Engineer: What is the target, and where is the site?

Analyst: It is the hydrogenase expression/formation protein HupG from Alphaproteobacteria, possibly just one domain. The site is mostly helical, mixing nonpolar and charged side chains. Every structure and outcome here is computed, so real binding may differ.

Engineer: The target sequence is: MPSALVRALNERAHLPVVDETNIDAFLAPAAGEPDNAVLFFTGDPAQRPEADDVAVVLPELMQVFRGRLRGAVVRRATEDKLKARFNVVVMPSLVVTRRDQPVGVLGKIRDWSEYVEKISAWLSPDVPVMVSSGGPKVEITHAGKEIAR

The starting nanobody, numbered sequentially like the target, is: QVQLVETGGGLVQAGGSLRLSCAASGRTISDLRVAWFRQAPGTEREFVALIYPLGFTRYADSVKGRFVISRDNDKNMAYLQMNSLKSEDTAIYYCGAGTSLRHLLNVGPEAFDYWGQGTQVTVSS

How do they meet?

Analyst: From the binder's CDR2, Y52, L54 and F56 rest on a target patch including A8, L9, V56 and P59, while R58 pairs with target D53. From CDR3, L101, L104 and L105 cover target residues including V57, E60, I109 and W112.

Engineer: Suppose the binder has L to N at position 101 and R to L at 102. Is it predicted to bind more poorly?

Analyst: No, better, and this becomes the baseline. N101 lies against target E60 and W112 as leucine did, and its amide may suit the acidic neighbor better. L102 grazes W112, where arginine had no steady contact, while binder F56 loses target P59. Neither mutation can be credited alone.

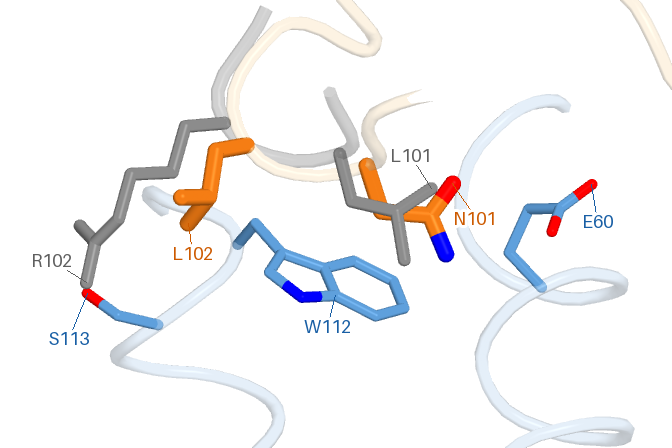
L to N at 101 and R to L at 102 near target E60 and W112, with old side chains gray, new ones orange and target residues blue. Here and below, any dashes link polar atoms that lie close in one sampled model; the text counts only contacts that most of the models share.

Engineer: Does predicted binding rise with L to F at 54, N to S at 101, L to P at 102 and L to T at 104?

Analyst: No, it falls sharply, leaving no reliable pose. Binder L104 covers target V56, V57, E60 and W112. The smaller, polar threonine may cover them poorly, and proline could restrict CDR3's backbone.

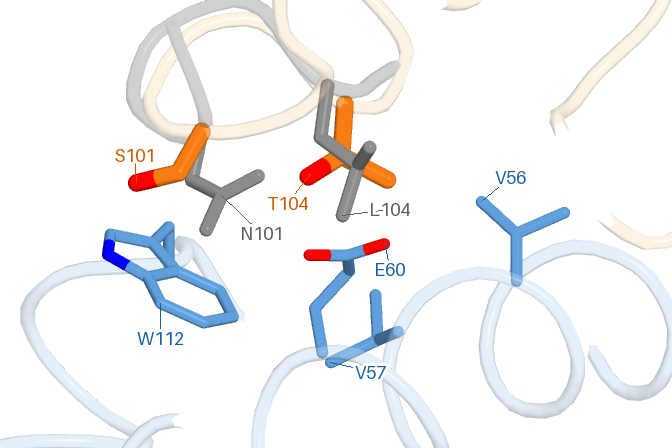
L to T at 104 and N to S at 101, overlaid near target V56, V57, E60 and W112.

Engineer: Are I to L at 29, L to M at 54, G to F at 98 and N to L at 101 tolerated without predicted affinity loss?

Analyst: No, much is lost, and the placement becomes uncertain. Binder L54 fits against target R12, A13 and P59, where flexible methionine may settle less well. Binder positions 29 and 98 have no steady target contact, though a ring replacing glycine could disturb CDR3.

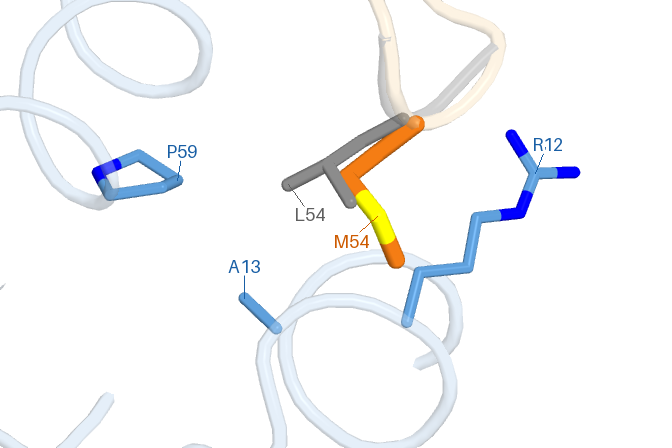
L to M at 54, overlaid near target R12, A13 and P59.

Engineer: Do Y to H at 52 and N to I at 101 weaken or strengthen modelled binding?

Analyst: They weaken it greatly, with no convincing complex. Histidine offers target V56 a smaller, more polar ring, and isoleucine branches close to the backbone beside target E60. Either could be responsible.

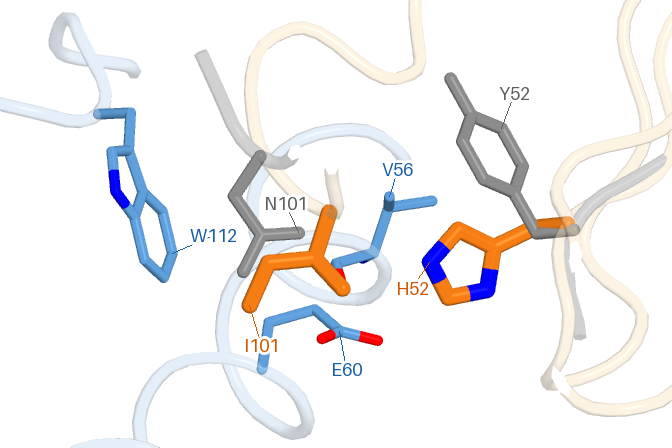
Y to H at 52 and N to I at 101, overlaid near target V56, E60 and W112.

Engineer: Tag the prediction for L to Y at 32, N to R at 101 and L to I at 105: better, worse or tie?

Analyst: Better, and all carry forward. R101 forms a salt bridge with target E60, hydrogen bonds to Q63 and lies against V64 and W112. Its charged tip and long nonpolar stem plausibly suit this mixed surface, though the mutations are not separated.

Binder I105 keeps target D53 and I109 but loses V56 and V57, and binder L104 also loses V56. In CDR1, position 32 has no steady contact before or after.

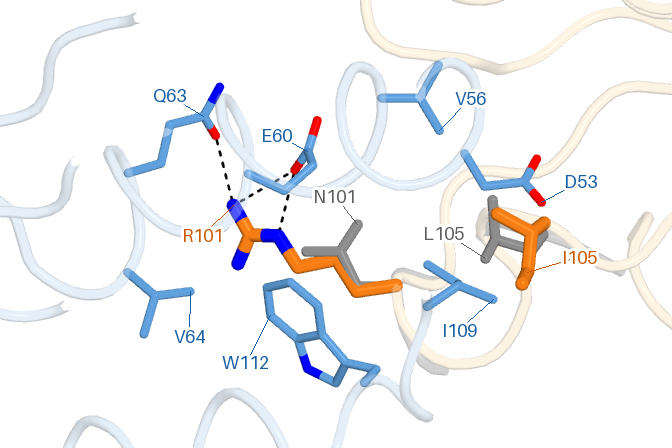
N to R at 101 and L to I at 105 near target D53, E60, Q63, I109 and W112.

Engineer: What is the computed verdict on Y to E at 52 and L to S at 102: tighter, looser or the same?

Analyst: Far looser, with no dependable pose. Binder L102 only brushes target W112, so I suspect position 52 more. Glutamate replaces a ring on nonpolar target V56 and brings negative charge to an already acidic site.

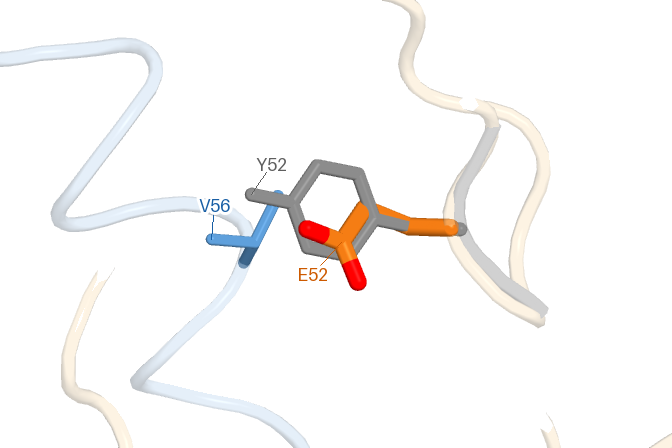
Y to E at 52, overlaid near target V56.

Engineer: Suppose we have L to M at 54, R to L at 101 and I to L at 105. Is a poorer binder expected?

Analyst: Yes, much poorer, with no clear placement. Leucine cannot reproduce R101's bonds to target E60 and Q63. Yet the starting binder docks with leucine at both 101 and 105, so methionine at 54, or the combination, may matter.

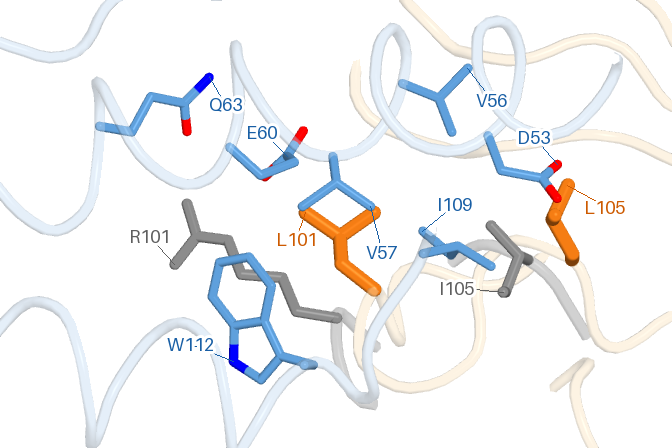
R to L at 101 and I to L at 105, overlaid near target D53, E60, Q63 and I109.

Engineer: Determine whether computed binding rises after F to I at 56, R to Y at 58 and I to E at 105.

Analyst: No, it plunges, and the pose is unresolved. Binder R58 pairs with target D53 and hydrogen bonds to target D52's backbone. Tyrosine removes that charge, while glutamate at 105 could repel D53. Binder position 56 also loses its ring against target A8, L9 and V56.

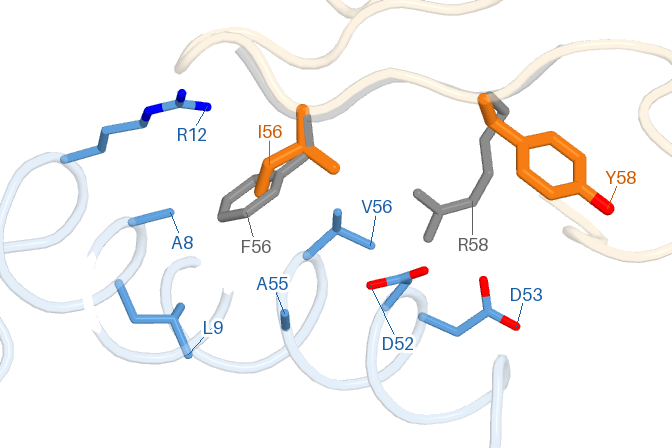
F to I at 56 and R to Y at 58, overlaid near target A8, L9, D53 and V56.

Engineer: Does predicted affinity survive L to W at 54, R to L at 58, R to N at 101 and L to I at 104?

Analyst: No, it drops steeply, without a credible complex. The arginines pairing with target D53 and E60 both go, and tryptophan may crowd target A13 and P59. Binder position 104 also changes shape against target V57 and W112.

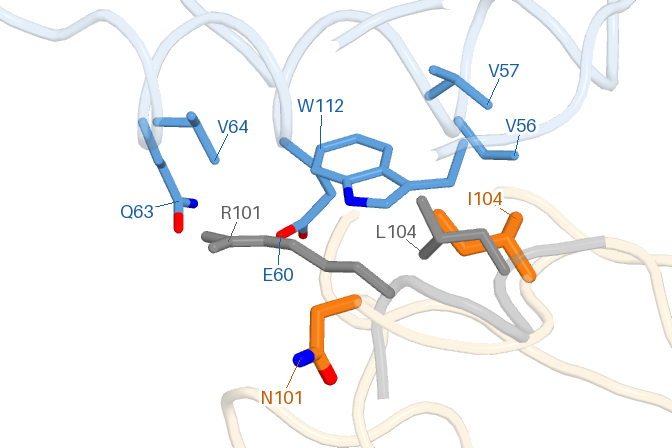
L to I at 104 and R to N at 101, overlaid near target V57, E60 and W112.

Engineer: Do Y to F at 52, R to K at 58 and R to H at 101 strengthen or weaken predicted binding?

Analyst: They weaken it severely, and no pose stands out. Phenylalanine keeps a ring for target V56, and lysine a charge for target D53. But lysine lacks arginine's broad hydrogen-bonding tip, and the shorter, mostly neutral histidine probably cannot pair as well with target E60.

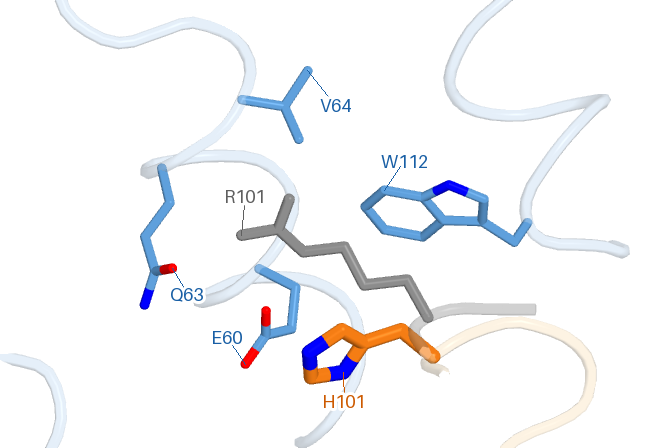
R to H at 101, overlaid near target E60, Q63, V64 and W112.

Engineer: Is F to Y at 56, R to I at 58, R to L at 101 and L to A at 104 predicted better, worse or tied?

Analyst: Far worse, with docking left uncertain. Target D53 and E60 lose their positive partners. Alanine probably leaves a gap over target V57 and W112, and tyrosine adds a hydroxyl near nonpolar target A8 and L9.

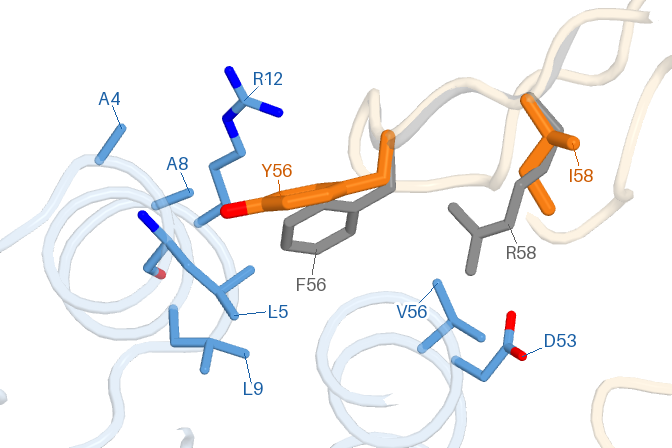
F to Y at 56 and R to I at 58, overlaid near target A8, L9, D53 and V56.

Engineer: Give the modelled verdict on Y to E at 52, L to F at 54, F to L at 56 and R to K at 101.

Analyst: Much looser, with no trustworthy arrangement. Glutamate again replaces the ring on target V56, and the CDR2 side chains facing target A8 and P59 change size. With so much altered, this cannot show whether lysine alone would serve target E60.

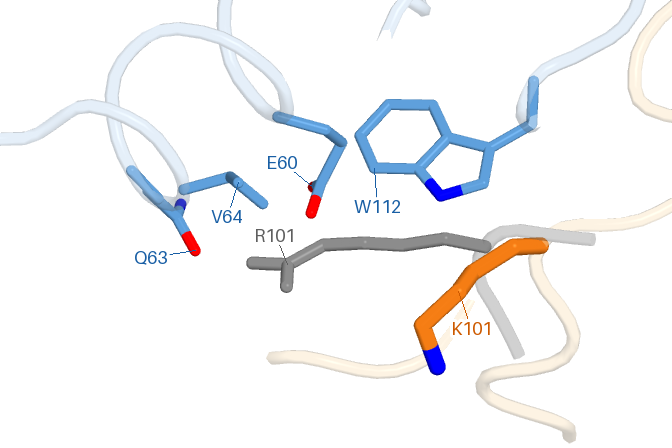
R to K at 101, overlaid near target E60, Q63, V64 and W112.

Engineer: With L to I at 54, R to N at 58, L to M at 104 and I to F at 105, is predicted binding poorer?

Analyst: Yes, far poorer, and the placement is doubtful. Asparagine cannot form a salt bridge with target D53. The other mutations stay nonpolar but change shape against target P59, V57 and I109, so greasiness alone may be insufficient.

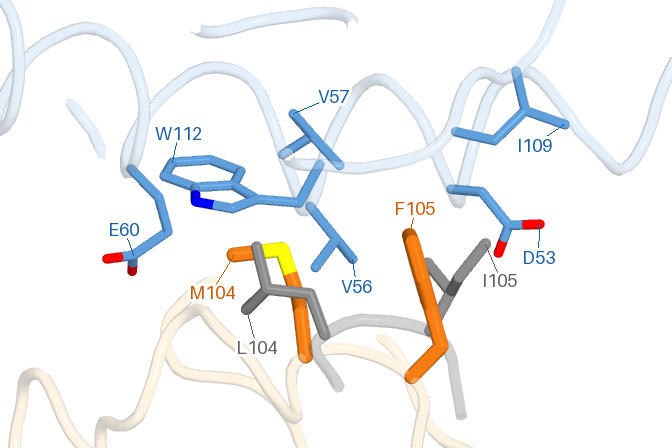
I to F at 105 and L to M at 104 near target D53, V57, I109 and W112.

Engineer: Does expected binding rise after Y to W at 52, F to L at 56, R to K at 58 and R to T at 101?

Analyst: No, it falls heavily, without a settled pose. Threonine is uncharged and probably too short to span target E60 and Q63. The CDR2 mutations all border target V56 or D53, and their separate effects are unknown.

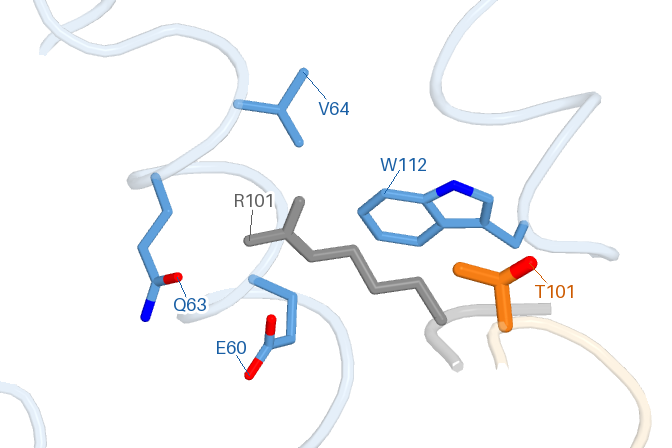
R to T at 101, overlaid near target E60, Q63, V64 and W112.

Engineer: Are Y to V at 52, R to K at 58, R to A at 101 and I to F at 105 tolerated in the prediction?

Analyst: No, much affinity is lost, and the binder lands differently. Its V52 has no steady contact, K58 meets target G32, and A101 grazes target P16. F105 lies against target E33 and R70, with a backbone hydrogen bond to E33. The salt bridges to target D53 and E60 are gone.

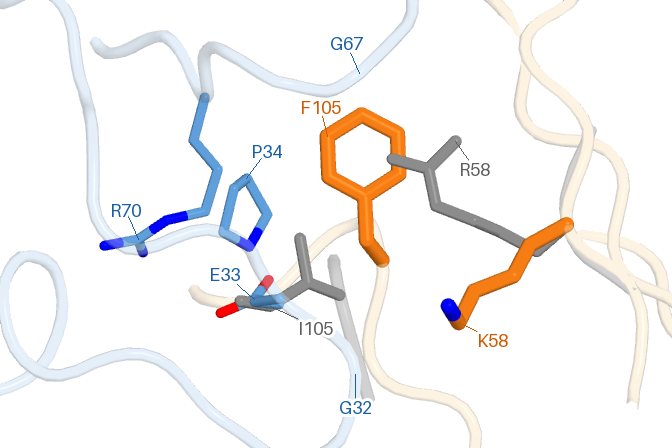
I to F at 105 and R to K at 58 near target G32, E33 and R70, with the old binder overlaid.

Engineer: Do Y to L at 52, G to W at 55 and R to V at 101 weaken or strengthen computed binding?

Analyst: They weaken it drastically, leaving no believable complex. Binder G55 hydrogen bonds through its backbone to target R12, and tryptophan could distort that turn. The ring on target V56 and the charge beside target E60 also disappear.

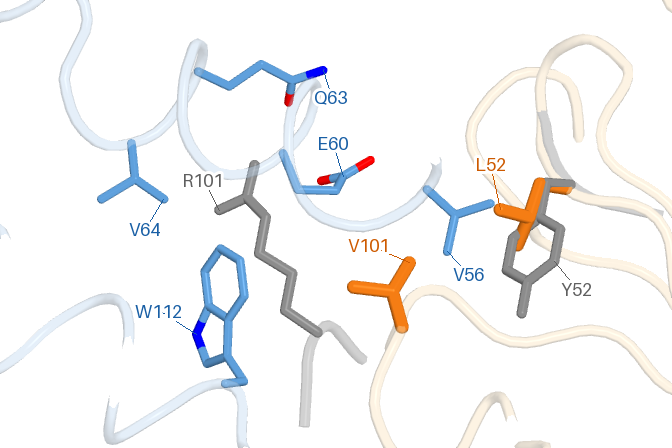
R to V at 101 and Y to L at 52, overlaid near target V56, E60 and Q63.

Engineer: Tag the prediction for P to T at 53, F to L at 56, L to R at 102 and V to L at 107.

Analyst: Better, so this becomes the baseline. Binder L56 keeps target A8 and V56 and trades L9 for L5. T53 newly brushes target E60, R102 grazes W112 as leucine did, and position 107 still has no steady contact.

Binder L54 gains target Q63, while R58 gains target L5 but loses its hydrogen bond to D52's backbone. CDR2 may be reseating, though no mutation is isolated. Leucine at 56 also appears in far worse variants, so its companions seem to matter.

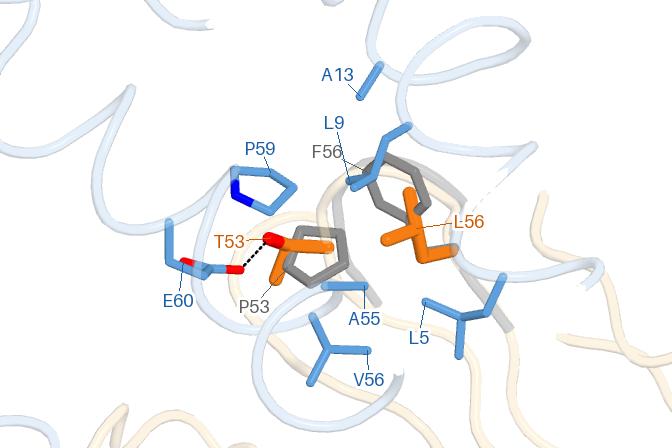
F to L at 56 and P to T at 53 near target L5, L9, V56 and E60, with the old binder overlaid.

Engineer: Which design is best overall?

Analyst: That variant, predicted to bind far better than the start, with a confidently modelled interface. It carries Y32, T53, L56, R101, I105 and L107, with position 102 back at arginine.

Its sequence is: QVQLVETGGGLVQAGGSLRLSCAASGRTISDYRVAWFRQAPGTEREFVALIYTLGLTRYADSVKGRFVISRDNDKNMAYLQMNSLKSEDTAIYYCGAGTSRRHLINLGPEAFDYWGQGTQVTVSS

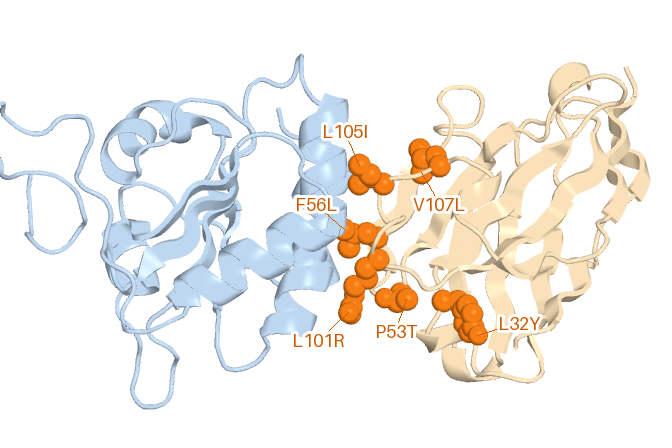
The final complex, with target pale blue, binder pale orange and side chains differing from the start as orange spheres.

Engineer: What does this target want from a binder?

Analyst: The predictions favor nonpolar packing flanked by positive charge. Binder R58 pairs with target D53, and R101 with target E60 while reaching Q63 and W112. In CDR2, they favor Y52 over target V56, L54 against P59, G55 bonding to R12, and leucine or phenylalanine at 56 against A8. In CDR3, they favor L104 over target V57 and W112, and isoleucine or leucine at 105 against I109.

They disfavor variants that put acids at 52 or 105, replace either interface arginine, or alter Y52, L54, G55 or L104. Those mutations always come in combination, so each warning is an inference.